# Antibody replacements against a DUF4298 domain-containing protein

The target is a DUF4298 domain-containing protein: MQLKIQCMQDSYDKLLKILPLLIKDPSRLTEAKQLVQQLDEFYQSSEWLELYDRSEEFNIDTRGNYSVLSEDAIWNVLSEFDRLTSISKRDV

The starting antibody Fv, numbered sequentially along each chain, is: VH: QVQLQESGAEVMKPGASVKISCKATGYDITGHIMEWVKQRPGHGLEWIGEILLQFGSIYYNEKFKGKATFTADTSSNTAYMQLSSLTSEDSAVYYCARYSKSDDYWGQGTTLTVSS VL: DIELTQSPATLSVTPGDSVSLSCRASQSVGTSLHWYQQKSHESPRLLIKYGSTRASGIPSRFSGSGSGTDFTLSINSVETEDFGMYFCQQLNDVTFTFGGGTKLEIK

Predicted structure:
């Protein structure tokens, strides 16, 4: 359980690094989409809600970022990804 | 406890500008989406836009571009919306709201009256 | 922009009745639709998230269903405190939009 949460945190941290690069480097889009899908599936799961309720039981290295078990960390990064990709689509 | 406290009612003349404040307590505004909503009597709700300070992102409804400007002061944990070039169509109640997965929190609303 | 059409515009009911409120989107919004209650002179209050998930502290007599373009808010055994306005909101597009509202009033 702790290993899975740390895996999701690592994916979140990586997505945070990729997002500001997407406009300049579209080759990162496939990787970003994979991370988004992974985080979204986790965030929408009943497991996430259970882990959120018990978040104090886990020792996760967030590396100074928000925890993926916080209320809005995943919500915010997914919302920003949607905004960035919708803006890119409009440039057609 | 999470609370959003808006500034008081305003009576303004056409052509003026107004700045509505939304002071947050019980959480840090940098980590959560803040929305602004307009409600006119007899009209529904209109989404004005949102600010997410974590990413430095501001998104406006196209109808409000040039009308509304969002800012924030993280040291006072306060968000602001400025409305420019006021007309009678800007007379409404304006809400700030925190947009979250679990719960919403709304300011009490700021009534703006624009009359000559 | 995605238009949301709420019907009926007004429902007049007696406490204890069960009712359904409709929200139809001009195009699919998936499950990205919320329901709000607003009583006179109050701020909106979130009732239902993502089509069907009750917000914290919302009584179980409120339920939501639907996806895509057709959504329903159901109130089982209306109580006197339930009278007021009900709005749907879609969050699937870059511009979020609200429905025009349904007024629930006492018969």
């Amino acid at each position: 359980m702790q290993l899975k949460i740390q895996c999701m945190q690592d994916s979140y941290d990586k997505l945070l690094k990729i997002l500001p690069l997407l406009i300049k480097d579209p080759s990162r889009l496939t990787e970003a989409k994979q991370l988004v899908q992974q985080l979204d599936e986790f965030y929408q799961s009943s497991e996430w809600l259970e882990l959120y309720d018990r978040s104090e039981e886990f020792n996760i290295d967030t590396r100074g970022n928000y925890s993926v078990l916080s209320e809005d960390a995943i919500w915010n990064v997914l919302s920003e990804f949607d905004r960035l990709t919708s803006i890119s689509k409009r440039d057609v | 406890q999470v609370q959003l406290q808006e500034s008081g009612a305003e009576v303004m003349k056409p052509g003026a500008s107004v700045k509505i404040s939304c002071k947050a307590t019980g959480y840090d505004i940098t980590g959560h989406i803040m929305e602004w909503v307009k409600q006119r009597p007899g009209h529904g709700l209109e989404w004005i836009g949102e600010i997410l300070l974590q990413f430095g992102s501001i998104y406006y409804n196209e109808k409000f571009k040039g009308k509304a400007t969002f800012t924030a002061d993280t040291s006072s944990n306060t968000a602001y919306m400025q409305l420019s070039s006021l007309t009678s169509e800007d007379s409404a109640v304006y809400y700030c709201a925190r947009y979250s997965k679990s719960d919403d929190y709304w300011g009490q609303g700021t009534t703006l009256t624009v009359s000559s | 922009d995605i238009e949301l059409t709420q019907s009926p515009a007004t429902l007049s009911v007696t406490p204890g009745d069960s009712v359904s409120l409709s929200c139809r989107a001009s195009q699919s919004v998936g499950t990205s639709l919320h329901w709000y209650q607003q009583k006179s002179h109050e701020s909106p209050r979130l009732l239902i998230k993502y089509g069907s998930t009750r917000a914290s502290g919302i009584p179980s007599r409120f339920s939501g269903s639907g996806s895509g373009t057709d959504f329903t808010l159901s109130i089982n055994s209306v109580e006197t405190e339930d009278f007021g306005m009900y709005f749907c909101q879609q969050l699937n597009d870059v511009t979020f939009t609200f429905g025009g509202g349904t007024k629930l009033e006492i018969k």

All structures and outcomes here are computed predictions, with nothing measured in a laboratory.

## Round 1: heavy-chain Ile33Gly

Would you agree that Ile33Gly gives a better predicted binder than the starting sequence? The prediction disagrees, rating it far worse.

Heavy-chain Ile33, in CDR-H1, only grazes target Trp75, Asn76 and Ser79. With glycine, the complex cannot be modelled reliably. Such light contacts do not explain so large a loss, but isoleucine may support the surrounding loops in a way flexible glycine cannot.

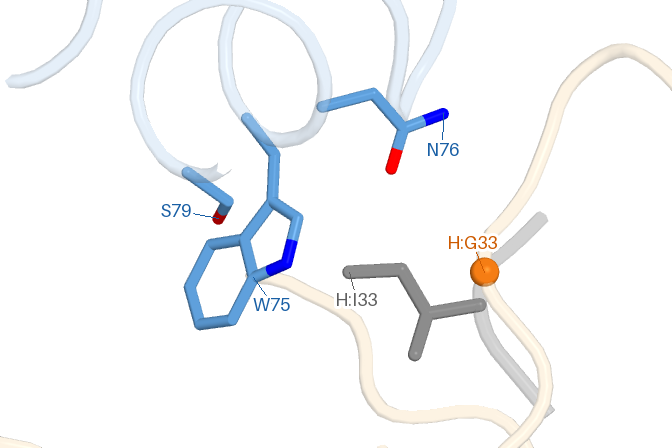
Heavy-chain Ile33Gly is shown with the old side chain in gray, the new residue in orange, and target Trp75, Asn76 and Ser79 in blue. Here and below, any dashes link polar atoms that lie close in one sampled model; the text counts only contacts that most of the models share.

## Round 2: light-chain Val94Asp

How does Val94Asp look for binding? Poor, as predicted binding deteriorates.

Light-chain Val94, in CDR-L3, hydrogen-bonds through its backbone to target Arg83 and rests against target Arg90. Aspartate keeps the bond but loses the packing, and it forms no salt bridge with either arginine. A nonpolar side chain seems to suit this spot despite the positive charges nearby.

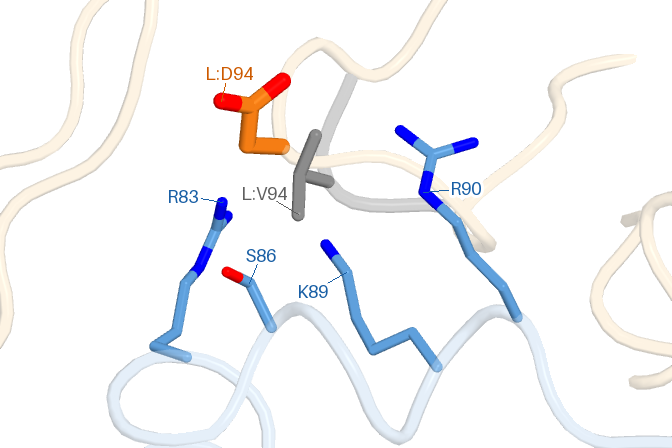
Light-chain Val94Asp is shown with target Arg83, Ser86, Lys89 and Arg90.

## Round 3: heavy-chain Ser102Trp

Is Ser102Trp an upgrade over the parent sequence? No, for predicted binding it is a sideways move, and serine stays.

In CDR-H3, heavy-chain Ser102 makes a backbone hydrogen bond to target Glu71. Tryptophan gives that up and lies against target Trp48, Leu49 and Tyr52. The new hydrophobic contact may roughly offset the lost bond.

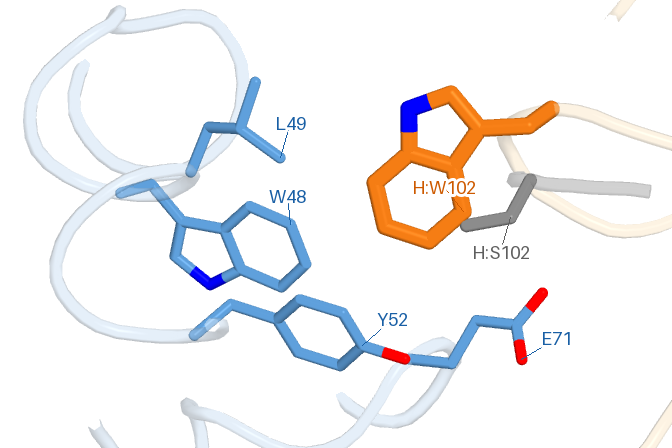
Heavy-chain Ser102Trp appears beside target Trp48, Leu49, Tyr52 and Glu71.

## Round 4: heavy-chain Lys101Thr

Is Lys101Thr likely to strengthen binding? No, it is predicted to weaken it.

Heavy-chain Lys101, in CDR-H3, hydrogen-bonds to the backbone of target Tyr43 and packs against target Tyr43 and Trp48. Threonine still bonds to and touches the tyrosine but loses the tryptophan. Its short, branched side chain probably cannot span both aromatic residues.

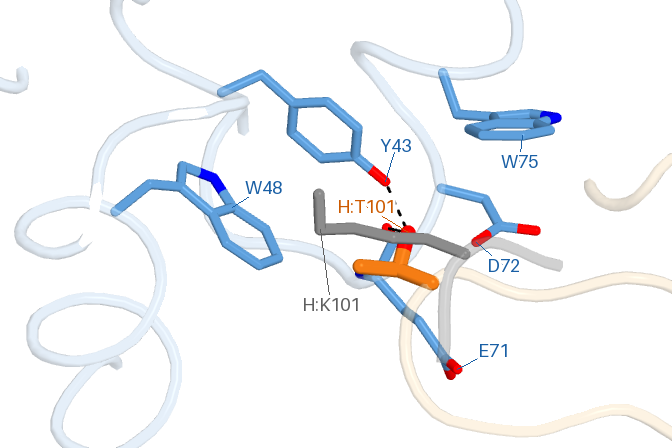
Heavy-chain Lys101Thr is drawn with target Tyr43, Trp48, Glu71, Asp72 and Trp75.

## Round 5: heavy-chain Tyr59Phe

Does Tyr59Phe make this antibody a better binder? No, it is predicted to make a far worse one.

Heavy-chain Tyr59, in CDR-H2, hydrogen-bonds to target Glu80 and leans on target Arg83. Phenylalanine lacks only the hydroxyl, yet no dependable bound arrangement emerges. The hydroxyl therefore appears important in this sequence, possibly through its bond to the glutamate.

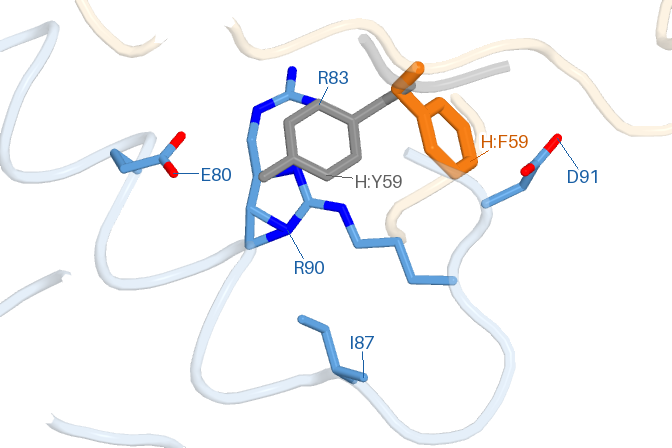
Heavy-chain Tyr59Phe is shown with target Glu80, Arg83, Ile87, Arg90 and Asp91.

## Round 6: heavy-chain Tyr99Gly

Is binding tighter or looser after Tyr99Gly? Looser, according to the prediction.

Heavy-chain Tyr99, in CDR-H3, makes only glancing contact with target Asp72 and Trp75, and glycine does the same. The contacts leave the loss unexplained, though the ring may help the loop hold its shape.

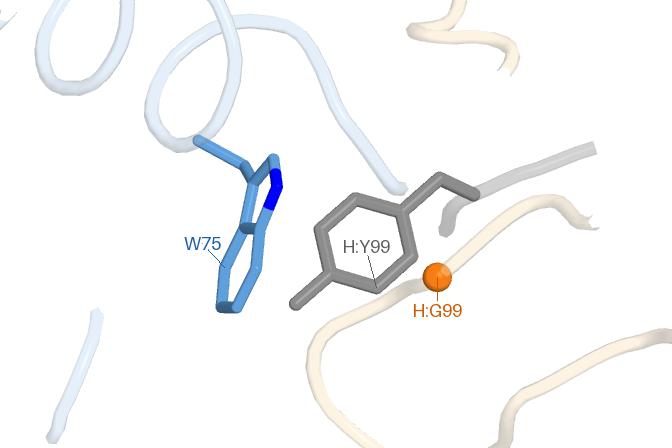
Heavy-chain Tyr99Gly appears beside target Trp75.

## Round 7: light-chain Ser32Tyr

Would you agree that Ser32Tyr gives a better predicted binder than the parent sequence? The prediction agrees, and this variant becomes the parent sequence.

Light-chain Ser32, in CDR-L1, has no lasting contact with the target, whereas the longer tyrosine just reaches target Asp40 and Gln44. Elsewhere, heavy-chain Arg98 gains a salt bridge to target Asp72, heavy-chain Ile33 settles against target Asn76, and heavy-chain Leu52 shifts from that asparagine to target Glu80. Heavy-chain Gln54 loses its bond to target Asn76, and light-chain Tyr50 leaves target Trp75. The benefit may owe as much to this wider adjustment as to the tyrosine's own contacts.

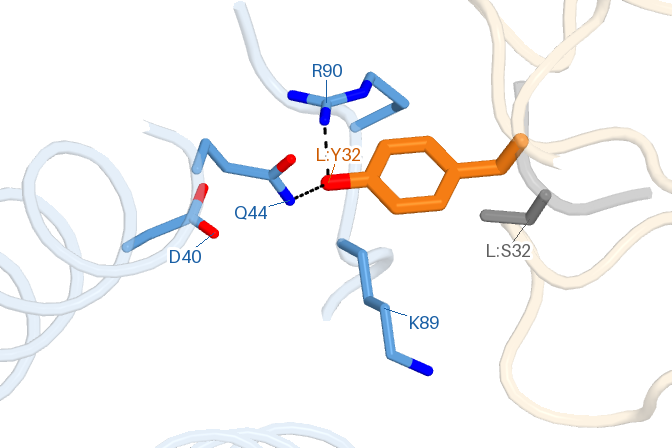
Light-chain Ser32Tyr is drawn with target Asp40, Gln44, Lys89 and Arg90.

## Round 8: light-chain Val94Leu

How does Val94Leu look for binding? Unremarkable, with predicted binding about the same, so valine stays.

Light-chain Val94 now sits against target Ser86 and still bonds through its backbone to target Arg83. Leucine keeps both contacts and adds packing with target Asp82. Taken with the aspartate result, this suggests that either nonpolar residue serves and that extra bulk adds little.

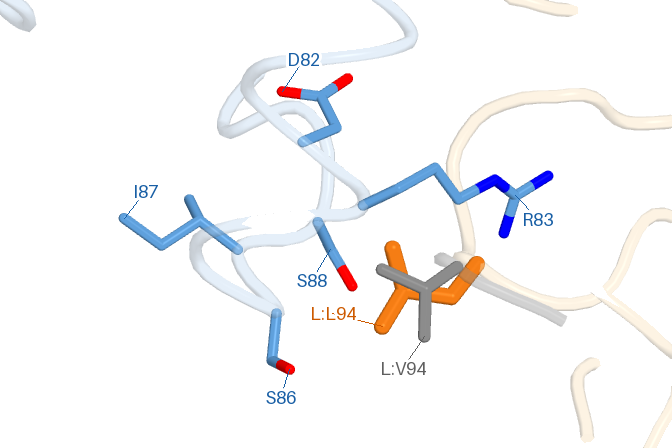
Light-chain Val94Leu is shown with target Asp82, Arg83, Ser86, Ile87 and Ser88.

## Round 9: heavy-chain Lys101Arg

Is Lys101Arg an upgrade over the parent sequence? Yes, predicted binding improves, and the replacement is carried forward.

Heavy-chain Lys101 bonds to the backbone of target Tyr43 and lies against target Tyr43 and Trp48. Arginine keeps these contacts, adds bonds to the backbone of target Gln44 and Ser45, and extends the packing to target Gln44 and Leu49. Light-chain Thr31 also gains a hydrogen bond to target Gln44. Arginine's broad guanidinium group can donate to several backbone carbonyls at once, which probably gives it the advantage at the same charge.

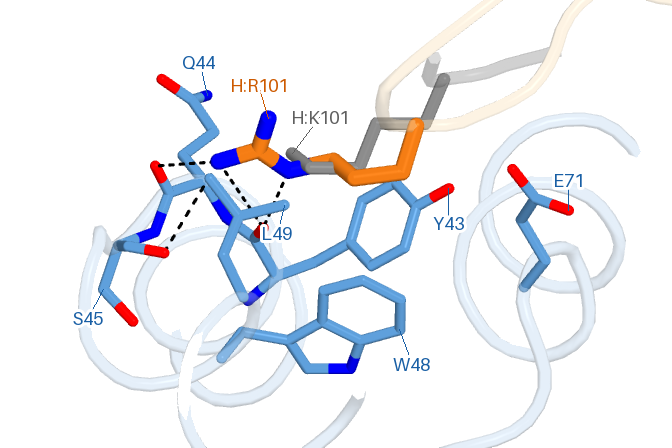
Heavy-chain Lys101Arg appears with target Tyr43, Gln44, Ser45, Trp48 and Leu49.

## Round 10: light-chain Leu91Glu

Is Leu91Glu likely to strengthen binding? No, it is expected to weaken it greatly.

Light-chain Leu91, in CDR-L3, packs against target Trp75 and makes a backbone hydrogen bond to target Lys89. Glutamate stays against the tryptophan but loses the bond. Target Gln44 also trades packing with heavy-chain Arg101 for packing with light-chain Tyr32. A likely cost is placing a charge against an aromatic surface with no salt bridge to compensate.

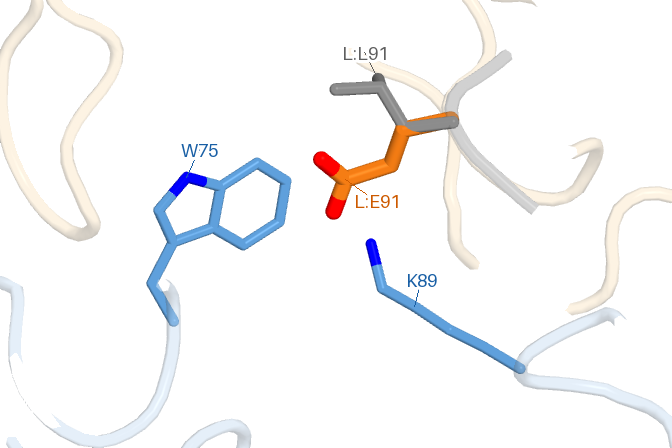
Light-chain Leu91Glu is drawn with target Trp75 and Lys89.

## Round 11: light-chain Tyr32Asn

Does Tyr32Asn make this antibody a better binder? No, it is modelled as a worse one.

In the current parent sequence, light-chain Tyr32 hydrogen-bonds to target Asp40 and Gln44 and rests on target Trp75 and Lys89. Asparagine holds no steady contact, probably because it is too short. Heavy-chain Ile33 and Leu52 lose or shift packing, and new hydrogen bonds from heavy-chain Gln54 and Tyr59 to target Asn76 and Glu80, respectively, do not make up the difference.

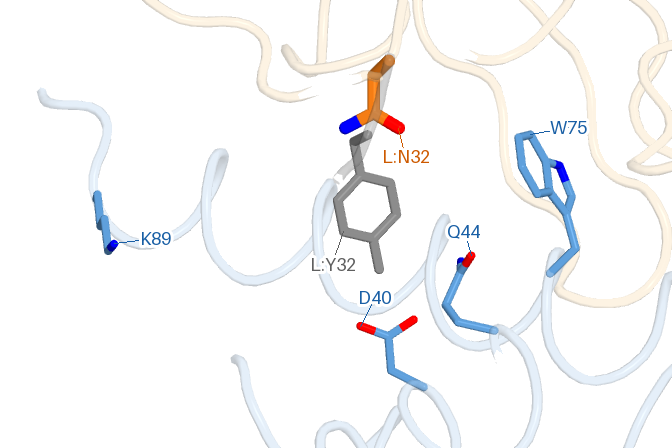
Light-chain Tyr32Asn is shown with target Asp40, Gln44, Trp75 and Lys89.

## Round 12: heavy-chain Glu50Ser

Is binding tighter or looser after Glu50Ser? It is predicted to be much looser.

Heavy-chain Glu50, in CDR-H2, forms a salt bridge with target Arg83, while the short, neutral serine makes no consistent contact. Contacts also vanish between heavy-chain Leu52 and target Ser79, heavy-chain Ser100 and target Asp72, and light-chain Tyr50 and target Gln44, although heavy-chain Ser102 gains a bond to target Glu71. The charge pair seems to anchor the wider interface.

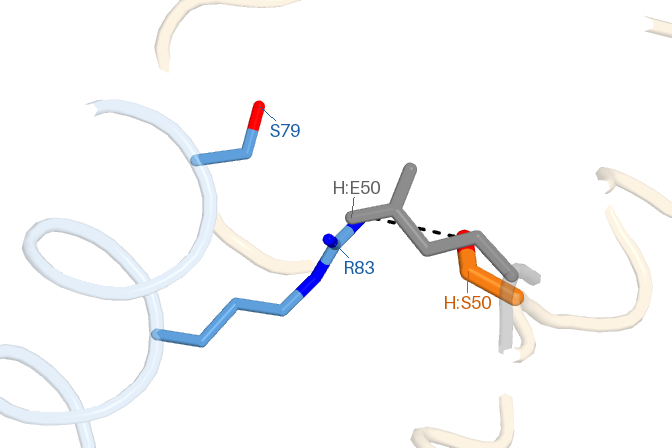
Heavy-chain Glu50Ser appears beside target Ser79 and Arg83.

## Round 13: light-chain Tyr32Val

Would you agree that Tyr32Val gives a better predicted binder than the parent sequence? The prediction disagrees, rating it worse.

Valine exchanges the hydrogen bonds and packing of light-chain Tyr32 for contact with target Arg90 alone. Bonds gained from heavy-chain Tyr59 to target Glu80 and from the light-chain Asn92 backbone to target Ser88 do not compensate. Serine, asparagine and valine all trail tyrosine, suggesting that this position benefits from a long aromatic side chain with a polar tip.

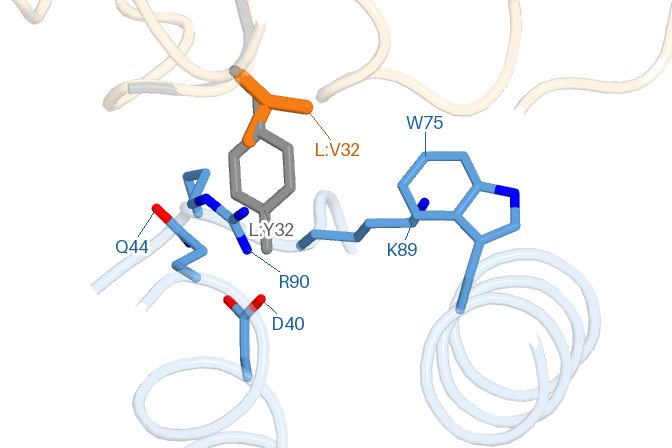
Light-chain Tyr32Val is drawn with target Asp40, Gln44, Trp75, Lys89 and Arg90.

## Round 14: light-chain Ser28Asp

How does Ser28Asp look for binding? Promising, as predicted binding improves, and the replacement joins the parent sequence.

Light-chain Ser28, in CDR-L1, simply rests against target Arg90. Aspartate keeps that contact and adds a salt bridge and a backbone hydrogen bond to the same arginine. Light-chain Tyr32 also gains packing with target Asp40. Pairing opposite charges near the target's C-terminus is the likeliest source of the gain.

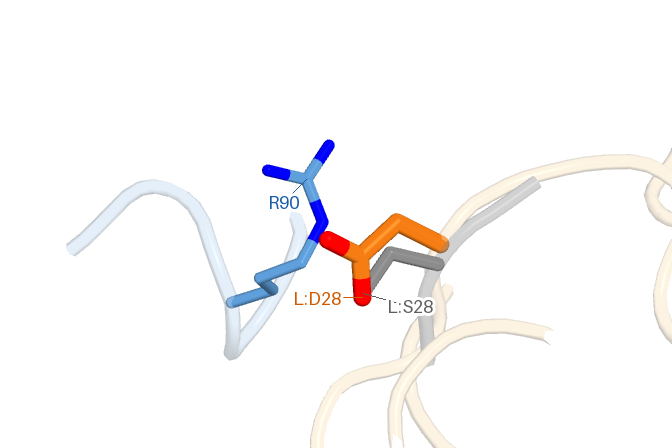
Light-chain Ser28Asp is shown with target Arg90.

## Round 15: heavy-chain Arg101Thr

Is Arg101Thr an upgrade over the parent sequence? No, it is a large downgrade in predicted binding.

Heavy-chain Arg101 bonds to the backbone of target Tyr43 and Gln44 and packs against both, as well as target Trp48 and Leu49. Threonine bonds and packs only with the tyrosine. Meanwhile, heavy-chain Gln54 switches its hydrogen bond from target Tyr12 to Asn76, and heavy-chain Ser102 meets target Tyr52. As in round 4, threonine appears to lack the reach this site needs.

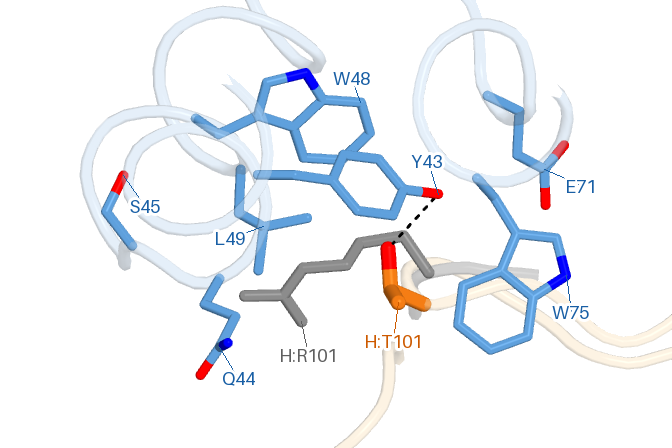
Heavy-chain Arg101Thr appears with target Tyr43, Gln44, Ser45, Trp48 and Leu49.

## Round 16: heavy-chain Ser102Phe

Is Ser102Phe likely to strengthen binding? No, computed binding weakens.

Heavy-chain Ser102 now only brushes target Leu49 and Glu71. Phenylalanine presses against both, along with target Trp48 and Tyr52, and heavy-chain Gln54 and Tyr59 gain hydrogen bonds. However, heavy-chain Arg98 loses its salt bridge to target Asp72, and heavy-chain Arg101 loses its hold on target Gln44. As with tryptophan earlier, a ring here seems to gain packing at the expense of the loop's polar contacts, this time at a net loss.

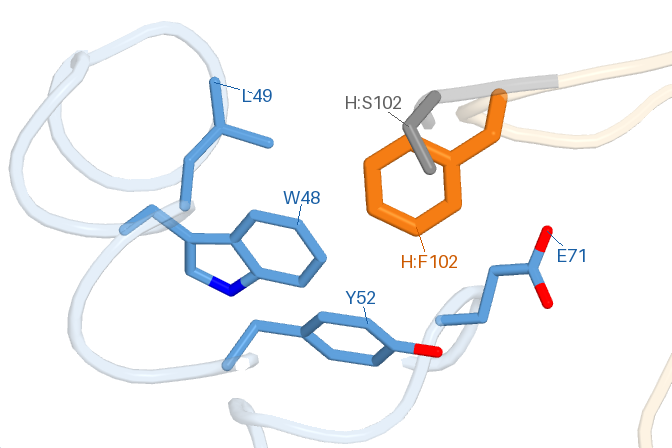
Heavy-chain Ser102Phe is drawn with target Trp48, Leu49, Tyr52 and Glu71.

## Round 17: light-chain Asn92Tyr

Does Asn92Tyr make this antibody a better binder? No, the prediction is for a far worse one.

Light-chain Asn92, in CDR-L3, makes a backbone-to-backbone hydrogen bond with target Lys89 and also bonds to the backbone of target Arg90. Tyrosine instead bonds to target Ser88 and Asp91 and lies against target Ser88 and Arg90. Light-chain Asp28 loses its backbone bond and packing with that arginine, and light-chain Tyr32 loses its packing with target Asp40. The bulky ring probably displaces the target's tail from a more favorable position.

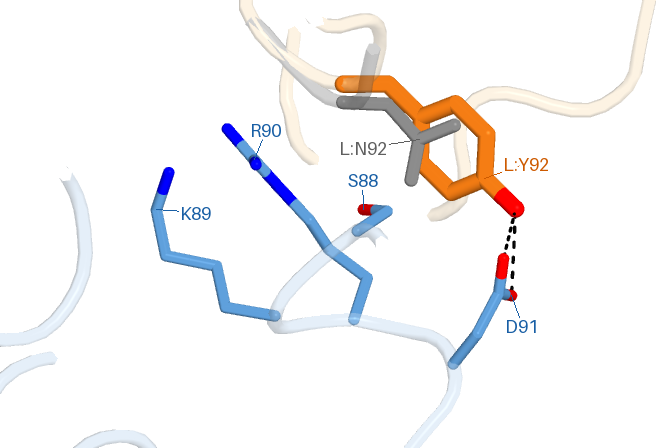
Light-chain Asn92Tyr is shown with target Ser88, Lys89, Arg90 and Asp91.

## The resulting design

The best design carries light-chain Ser32Tyr, heavy-chain Lys101Arg and light-chain Ser28Asp. Its interface is modelled with confidence, and it is predicted to bind far better than the starting antibody.

Its sequence is: VH: QVQLQESGAEVMKPGASVKISCKATGYDITGHIMEWVKQRPGHGLEWIGEILLQFGSIYYNEKFKGKATFTADTSSNTAYMQLSSLTSEDSAVYYCARYSRSDDYWGQGTTLTVSS VL: DIELTQSPATLSVTPGDSVSLSCRASQDVGTYLHWYQQKSHESPRLLIKYGSTRASGIPSRFSGSGSGTDFTLSINSVETEDFGMYFCQQLNDVTFTFGGGTKLEIK

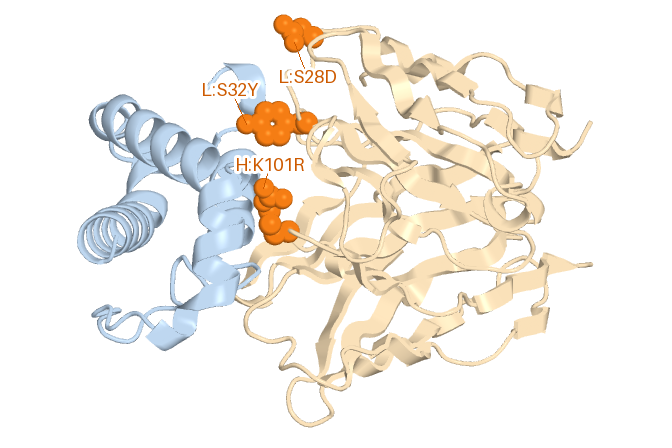
The whole final complex is shown with the target in pale blue, the antibody in pale orange, and side chains that differ from the start as orange spheres.

## What this target wants from a binder

The predictions favor well-placed acidic partners for the target's arginines, with heavy-chain Glu50 facing target Arg83 and light-chain Asp28 facing target Arg90. Around target Gln44 they favor long side chains that both pack and hydrogen-bond, namely arginine at heavy-chain 101 and tyrosine at light-chain 32.

They also favor keeping nonpolar light-chain Leu91 against target Trp75, compact light-chain Asn92 along the backbone of the target's tail, and valine or leucine at light-chain 94. Heavy-chain Tyr59 is best left with its hydroxyl, although its bond to target Glu80 is absent from the final model.

The predictions argue against glycine at heavy-chain 33 or 99, short side chains at heavy-chain 50 or 101 or light-chain 32, acids at light-chain 91 or 94, and tyrosine at light-chain 92. Aromatic rings at heavy-chain 102 add contact without improving predicted binding, so serine remains a sensible choice there.